# Design review: a minibinder against a Micromonospora SCP-2 sterol transfer family protein

The starting design, a 77-residue helical minibinder, met its target, an SCP-2 sterol transfer family protein from Micromonospora, mainly through helices 3 and 4 and their connecting loop.

Target: MSASIEEFLGELADCPYLQRLARVDGTIRLDLTEDGQIHHWHITITSGTITVSRENRPADCILHGDKALLDAAARGERNLTTAWLTRNLVLEGRVELFRLLERLFPGPPAARNPRDLVPPPSGGQQ

Starting binder: NVLKRIKEMLRKKAEEDGSPSAAALLAYLEKNANDDSSLSSILKAIAKFIDQFDKDDDLDDVLDNIVKYFQKLLENQ

A model of the two together, with the target as the first chain:
């Protein structure tokens, strides 16, 4: 687990290939506020590889929020999807790219495994 | 009604795909929301459910559908 968003993104960019992104091409920009200043990370996904810069450029998906929120997400302490659902993260553009990025973040260290849940009685075959 | 729509989506995934996460979220919403629940209350209930769990491919597939639905809903307001 990473201590910060910049450490997390650096680890992703150091991966030579991410199979989960093999069919993905797109750009994401993070506009993260810390101490009243907005910091930018521009993420380019090209068929399984990630590159990251500090450029303020257009992107297919733009996320706005507090840097502390993204740092916590990098540590597995916050879920970015639930942050968006509860209006703590603002999204512009392609939601599919946001979801792909969010899937790469770690889960909470003490979290339950959802596969341990018993399904309700099913209408299908057992 | 937003809640009815979400429940129907989850029921289909639980029954047709055998999704344990869809079944669990459906059960959670049946206990924690009703037809009078506001959109904000429904979103908070979904968020509270999700925050309990580790990353999981089945849960992620359910979330992809939920996020797409809410993005479209918010665009039409």

Helix 3 lay against target T82 and L85, and the loop followed target A111 to L117. Helix 4 presented D60 and D64 to target R99 and R103, and V67, F70 and Q71 to the surface around target W84. All structures here were predicted, and every verdict on binding was computed from them rather than measured.

1. F53L, D56E, F70E and L74I made binding much less likely, by the model. The binder shifted, loop positions 53 and 56 let go of target P114, and E70 left target W84 and L85 for R87. A carboxylate probably suited that hydrophobic patch poorly.

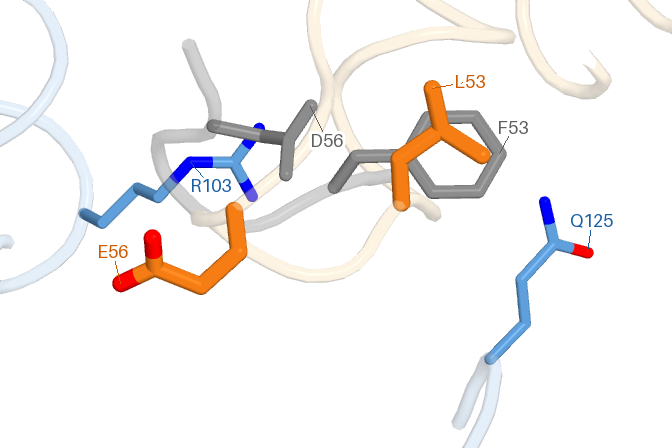
Overlay of F53L and D56E with target R103 and Q125; old side chains are gray, new ones orange and target residues blue. In every panel, a dashed line is a polar contact in that particular model; some don't hold up in repeat predictions, and the text doesn't count them.

2. Q52R, F53Y, K55R and F70Q were strongly disfavored by the calculation. R52 lost the hydrogen bonds to target R112, while R55 kept the salt bridge to target E102 but brought positive charge near target R99. Q70 set a polar amide against target W84 and L85.

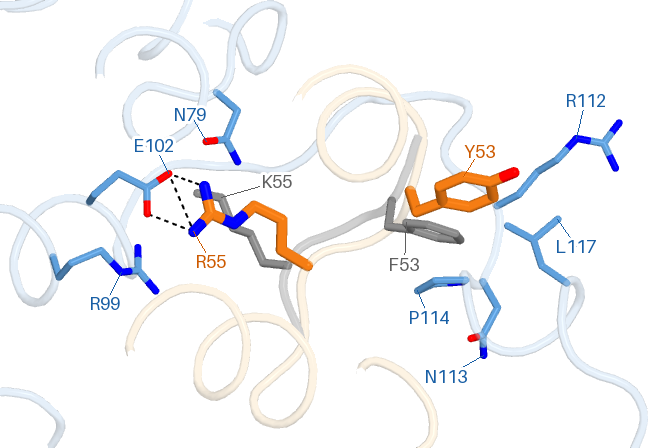
K55R and F53Y with target R99, E102, P114 and L117.

3. A47N, D54E and D61E came out far behind in the prediction. N47 in helix 3 added a hydrogen bond to target T82, and E54 added one to target N113. Binder D51 lost its packing against target T82, but the contacts hardly explained so large a drop.

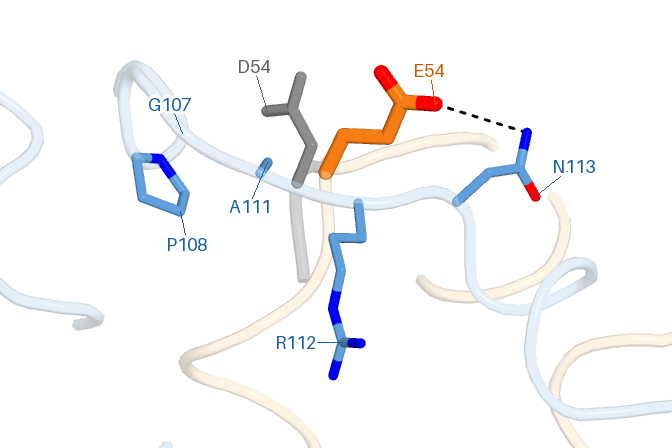
D54E with target A111, R112 and N113.

4. A23N, D54F and D64N left predicted binding about level, and the starting design was kept. F54 lost a backbone hydrogen bond to target R112, and N64 traded its salt bridges for a hydrogen bond to target R99. Binder D60 no longer lay near the like-charged target E102, perhaps compensating.

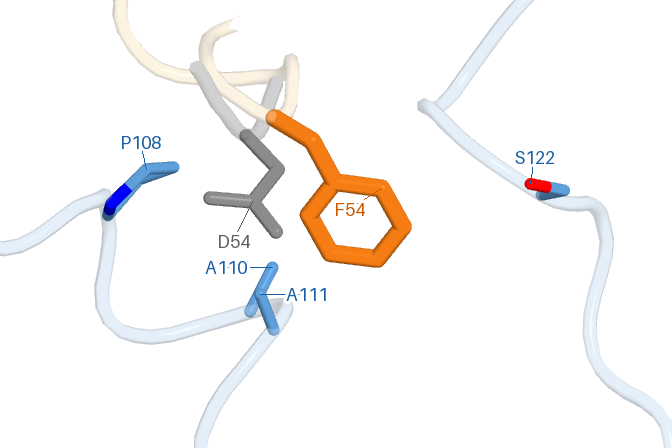
Overlay of D54F with target P108, A110 and A111.

5. Q52V, D60Y and L74M were predicted to weaken binding. Y60 exchanged the salt bridge to target R99 for hydrogen bonds to target N79 and E102, and M74 only grazed target R87. Binder F70 also lost target W84, suggesting a less well seated helix 4.

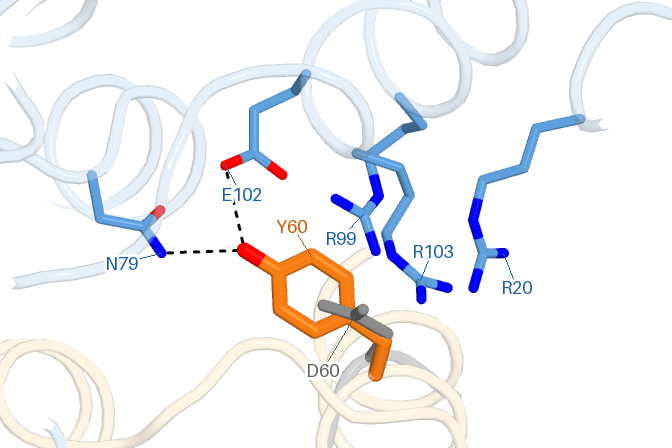
D60Y with target N79, R99, E102 and R103.

6. With D54L, D56M, L63D and D64Y, the variant was far less likely to bind, by the model. It could not be placed reliably. Removing the aspartates that had paired with target R99, R103 and R115 may have contributed.

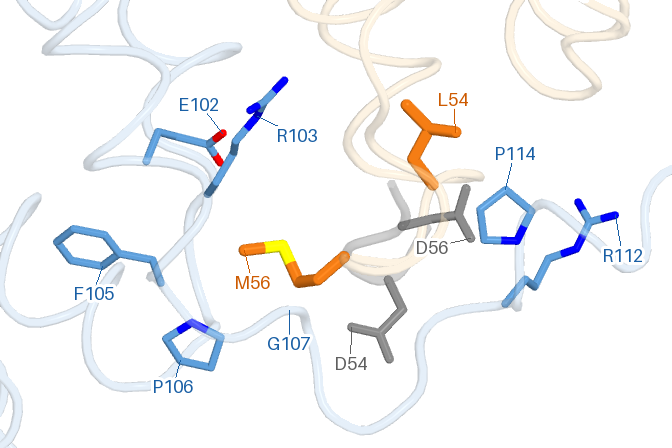
Overlay of D56M and D54L with target E102, R112 and P114.

7. The calculation disfavored D56F, L63M and Q71N. F56 gave up the salt bridge to target R115, and the shorter N71 no longer hydrogen-bonded to the backbone of target G93. These losses may have outweighed M63's new contact with target T81.

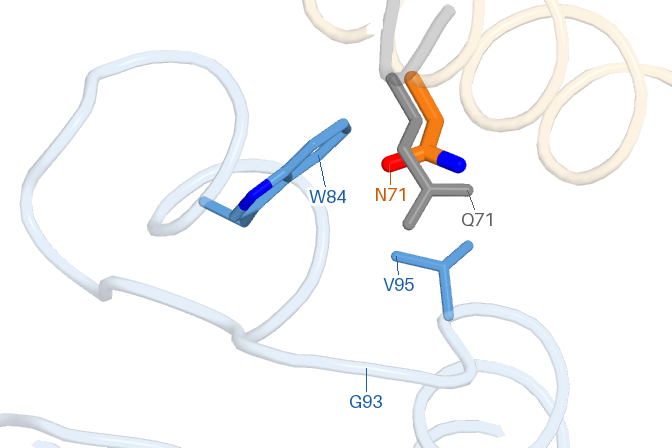
Q71N with target W84, G93 and V95.

8. L43A, F53I and D56T came out ahead in the prediction, and this variant became the best design so far. A43 still touched target L85, now joined by binder I46, and binder K55 gained a hydrogen bond to the backbone of target F105. Positions 53 and 56 lost most of their contact. Smaller side chains may have let their neighbors settle closer, though no mutation was tested alone.

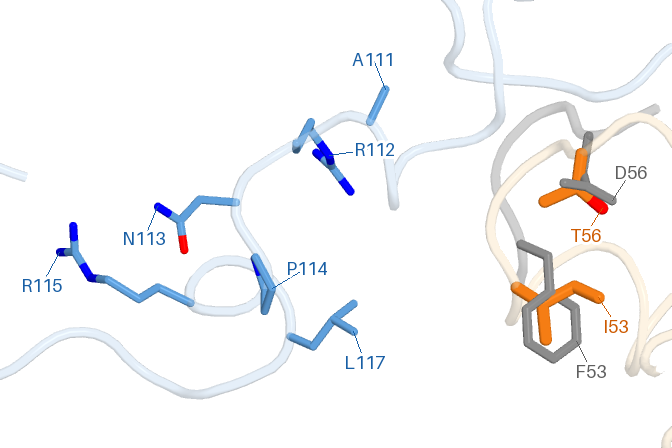
F53I and D56T with target R112, P114, R115 and L117.

9. A43V, I53M, D54P and V67A made little difference to predicted binding and were not kept. In a shifted pose, A67 lost target V95 and binder I46 lost target L85. New salt bridges from binder D57 to target R20 and R103 possibly offset this.

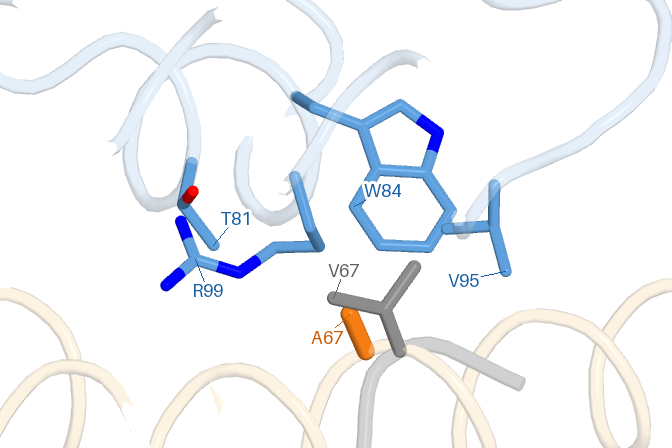
V67A with target W84, V95 and R99.

10. E8A, D54P, V67L and N76Q were predicted to destabilize the complex greatly. The binder moved, leaving L67 without the contacts valine had made with target W84, V95 and R99. Binder D60 also lost its salt bridge to target R99, while positions 8 and 76 stayed outside the interface.

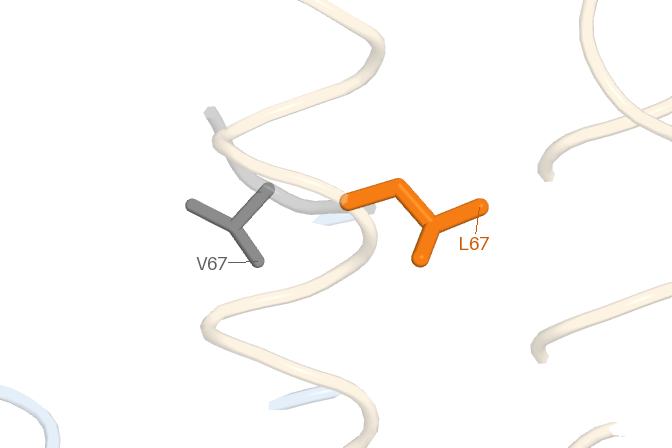
Overlay of V67L, with no target residue near enough to draw.

11. K44H, I46W and V67I fell far behind in the prediction. No dependable pose emerged. I46 had rested on target L85 and V67 on target W84, so added bulk may have crowded these sites.

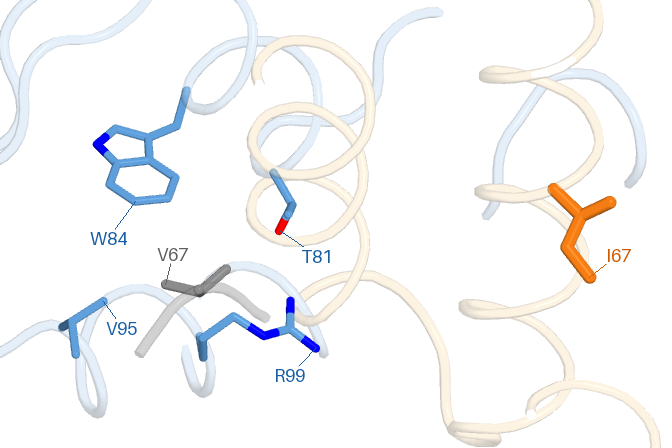
Overlay of V67I with target W84, V95 and R99.

12. A43D, D54T, L63I and Q71A were heavily disfavored by the calculation. The placement was too uncertain to read contacts. In the earlier pose, D43 would have put a charge against target L85, and A71 could not have kept glutamine's hydrogen bond to target G93.

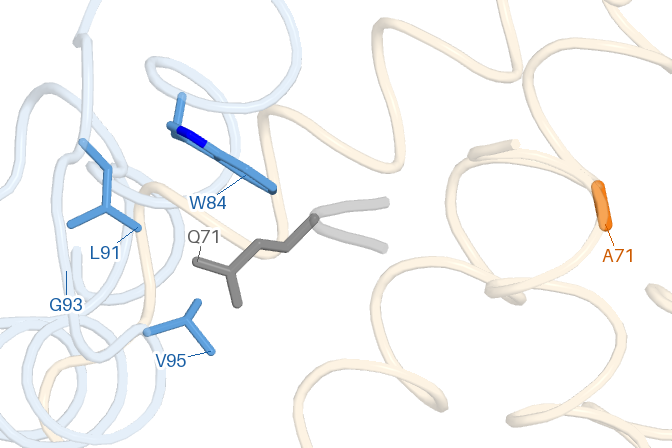
Overlay of Q71A with target W84, G93 and V95.

13. A43M, D60P and F70V were predicted to weaken binding sharply. M43 stayed on target L85, but the smaller V70 lost it. P60 gave up the salt bridge to target R99, so helix 4 had shed both nonpolar contact and charge pairing.

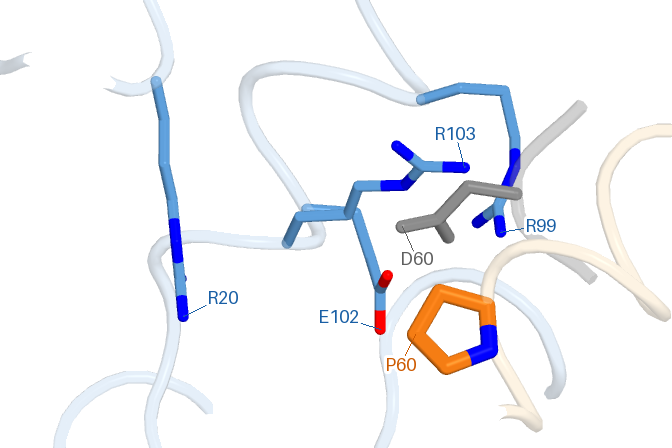
D60P with target R20, R99, E102 and R103.

14. S40D, D54P, K68A and Q71H were predicted to strengthen binding, and all were carried into the best design so far. D40 in helix 3 formed a new salt bridge to target R87, P54 rested on target A111, and A68 made no lasting contact. H71 lost the hydrogen bond to target G93 but laid its ring against target W84 and V95. Binder D57 also paired with target R20. Better charge matching plausibly helped, although the gain belonged to the whole set.

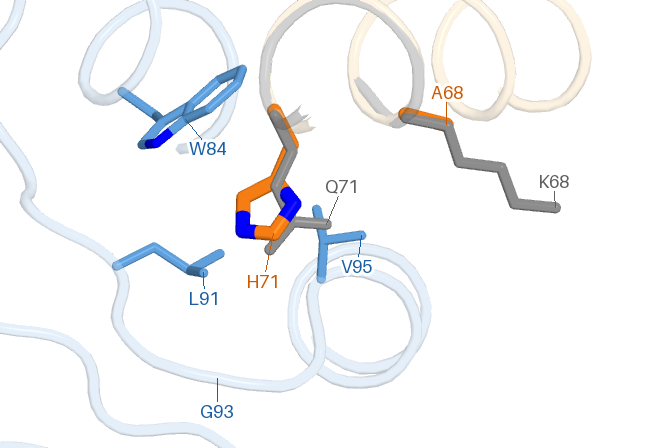
Overlay of Q71H and K68A with target W84, G93 and V95.

15. After R11L, A27G, D60N and F70A, binding was much less likely, by the model. Neutral N60 kept its backbone hydrogen bonds but lost the salt bridge to target R99, and A70 fell short of target L85. Positions 11 and 27 lay off the interface, though glycine could have loosened helix 2.

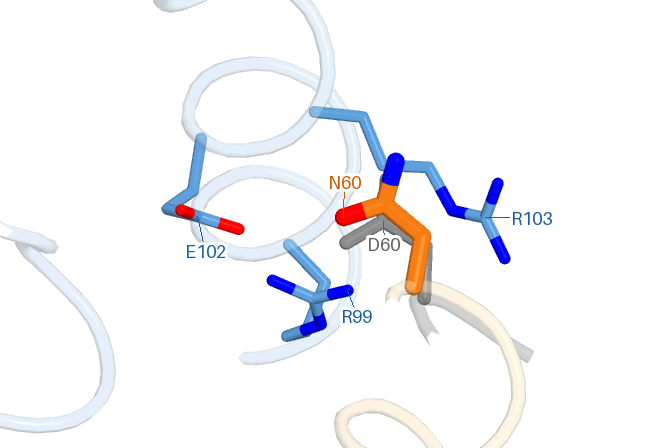
D60N with target R99, E102 and R103.

16. The calculation strongly disfavored Q52K, D61F and V67W. K52 lost the backbone hydrogen bond to target R112, and F61 the salt bridge to target R103. W67 reached further, to target L91 and V95, but binder F70 lost target W84, suggesting that the large ring displaced its neighbors.

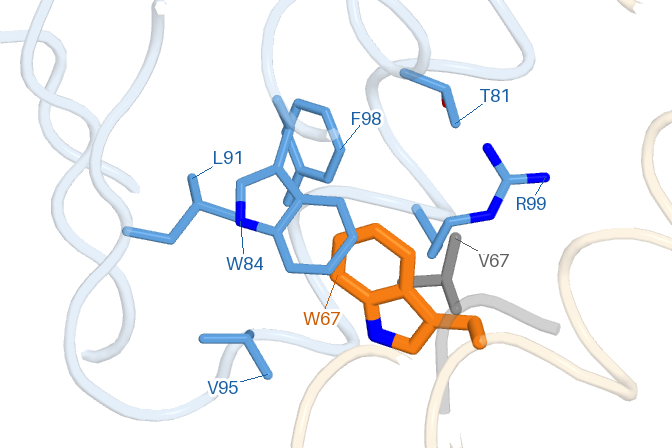
V67W with target W84, L91, V95 and F98.

17. A47F, D60G, L63Q and D64Y were predicted to destabilize the complex severely. The model found no trustworthy placement. Acidic partners of target R99 were gone, and phenylalanine may not have fitted where A47 had met target T82 and L85.

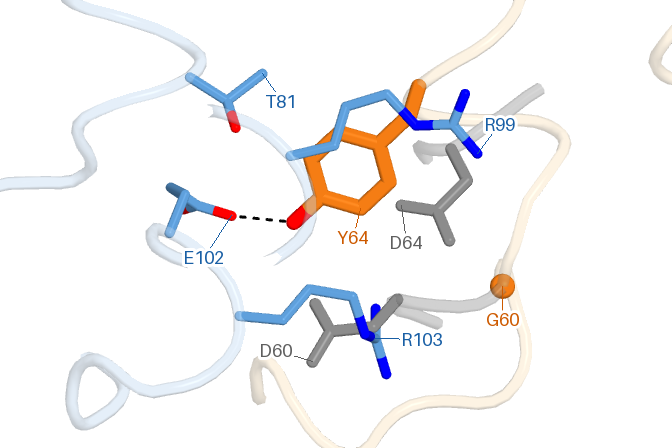
D64Y and D60G with target R99, E102 and R103.

18. R11K, E30D, D51R and F70S finished far behind in the prediction. R51 placed a positive charge near target R78, S70 lost target L85, and binder D60 lost its salt bridge to target R99. The conservative mutations at 11 and 30 remained clear of the target.

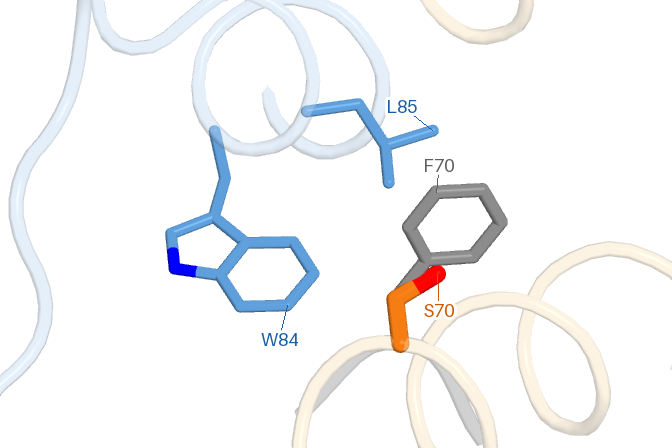
F70S with target W84 and L85.

The best design overall was variant 14, which carried S40D, L43A, F53I, D54P, D56T, K68A and Q71H. It came out far ahead of the start in the prediction, with a confidently modelled interface.

Final binder: NVLKRIKEMLRKKAEEDGSPSAAALLAYLEKNANDDSSLDSIAKAIAKFIDQIPKTDDLDDVLDNIVAYFHKLLENQ

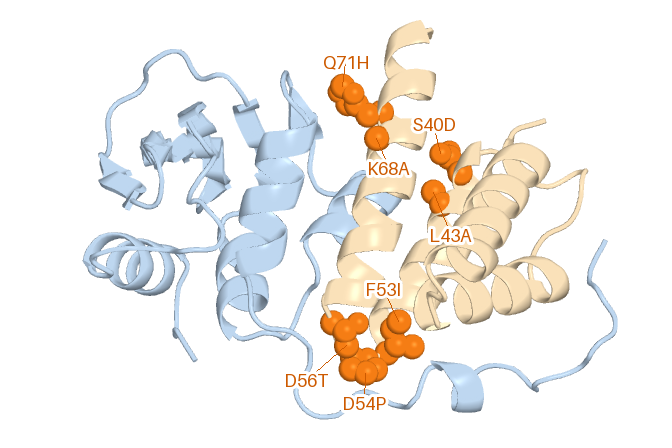
The final complex, with the target pale blue, the binder pale orange and side chains that differ from the start as orange spheres.

The predictions favored acidic side chains facing this target's arginines: binder D40 at target R87, D57 at target R20, and D60, D61 and D64 at target R99 and R103. Every variant that replaced D60 fell behind, whereas D64N was tolerated in one combination.

They also favored closely fitted packing around target T82, W84 and L85, with small alanines at binder positions 43 and 47, isoleucines at 46 and 50, valine at 67, and rings at 70 and 71. In the binder's loop, I53 finally lay against target P114 and L117, P54 met target A111, and K55 hydrogen-bonded to the target backbone. Just before the loop, binder Q52 paired its backbone with target R112.

Because mutations always came in groups, the cautions are inferences: the predictions argued against replacing binder F70 or D60, enlarging V67 or A47, and bringing positive charge near the target's arginines.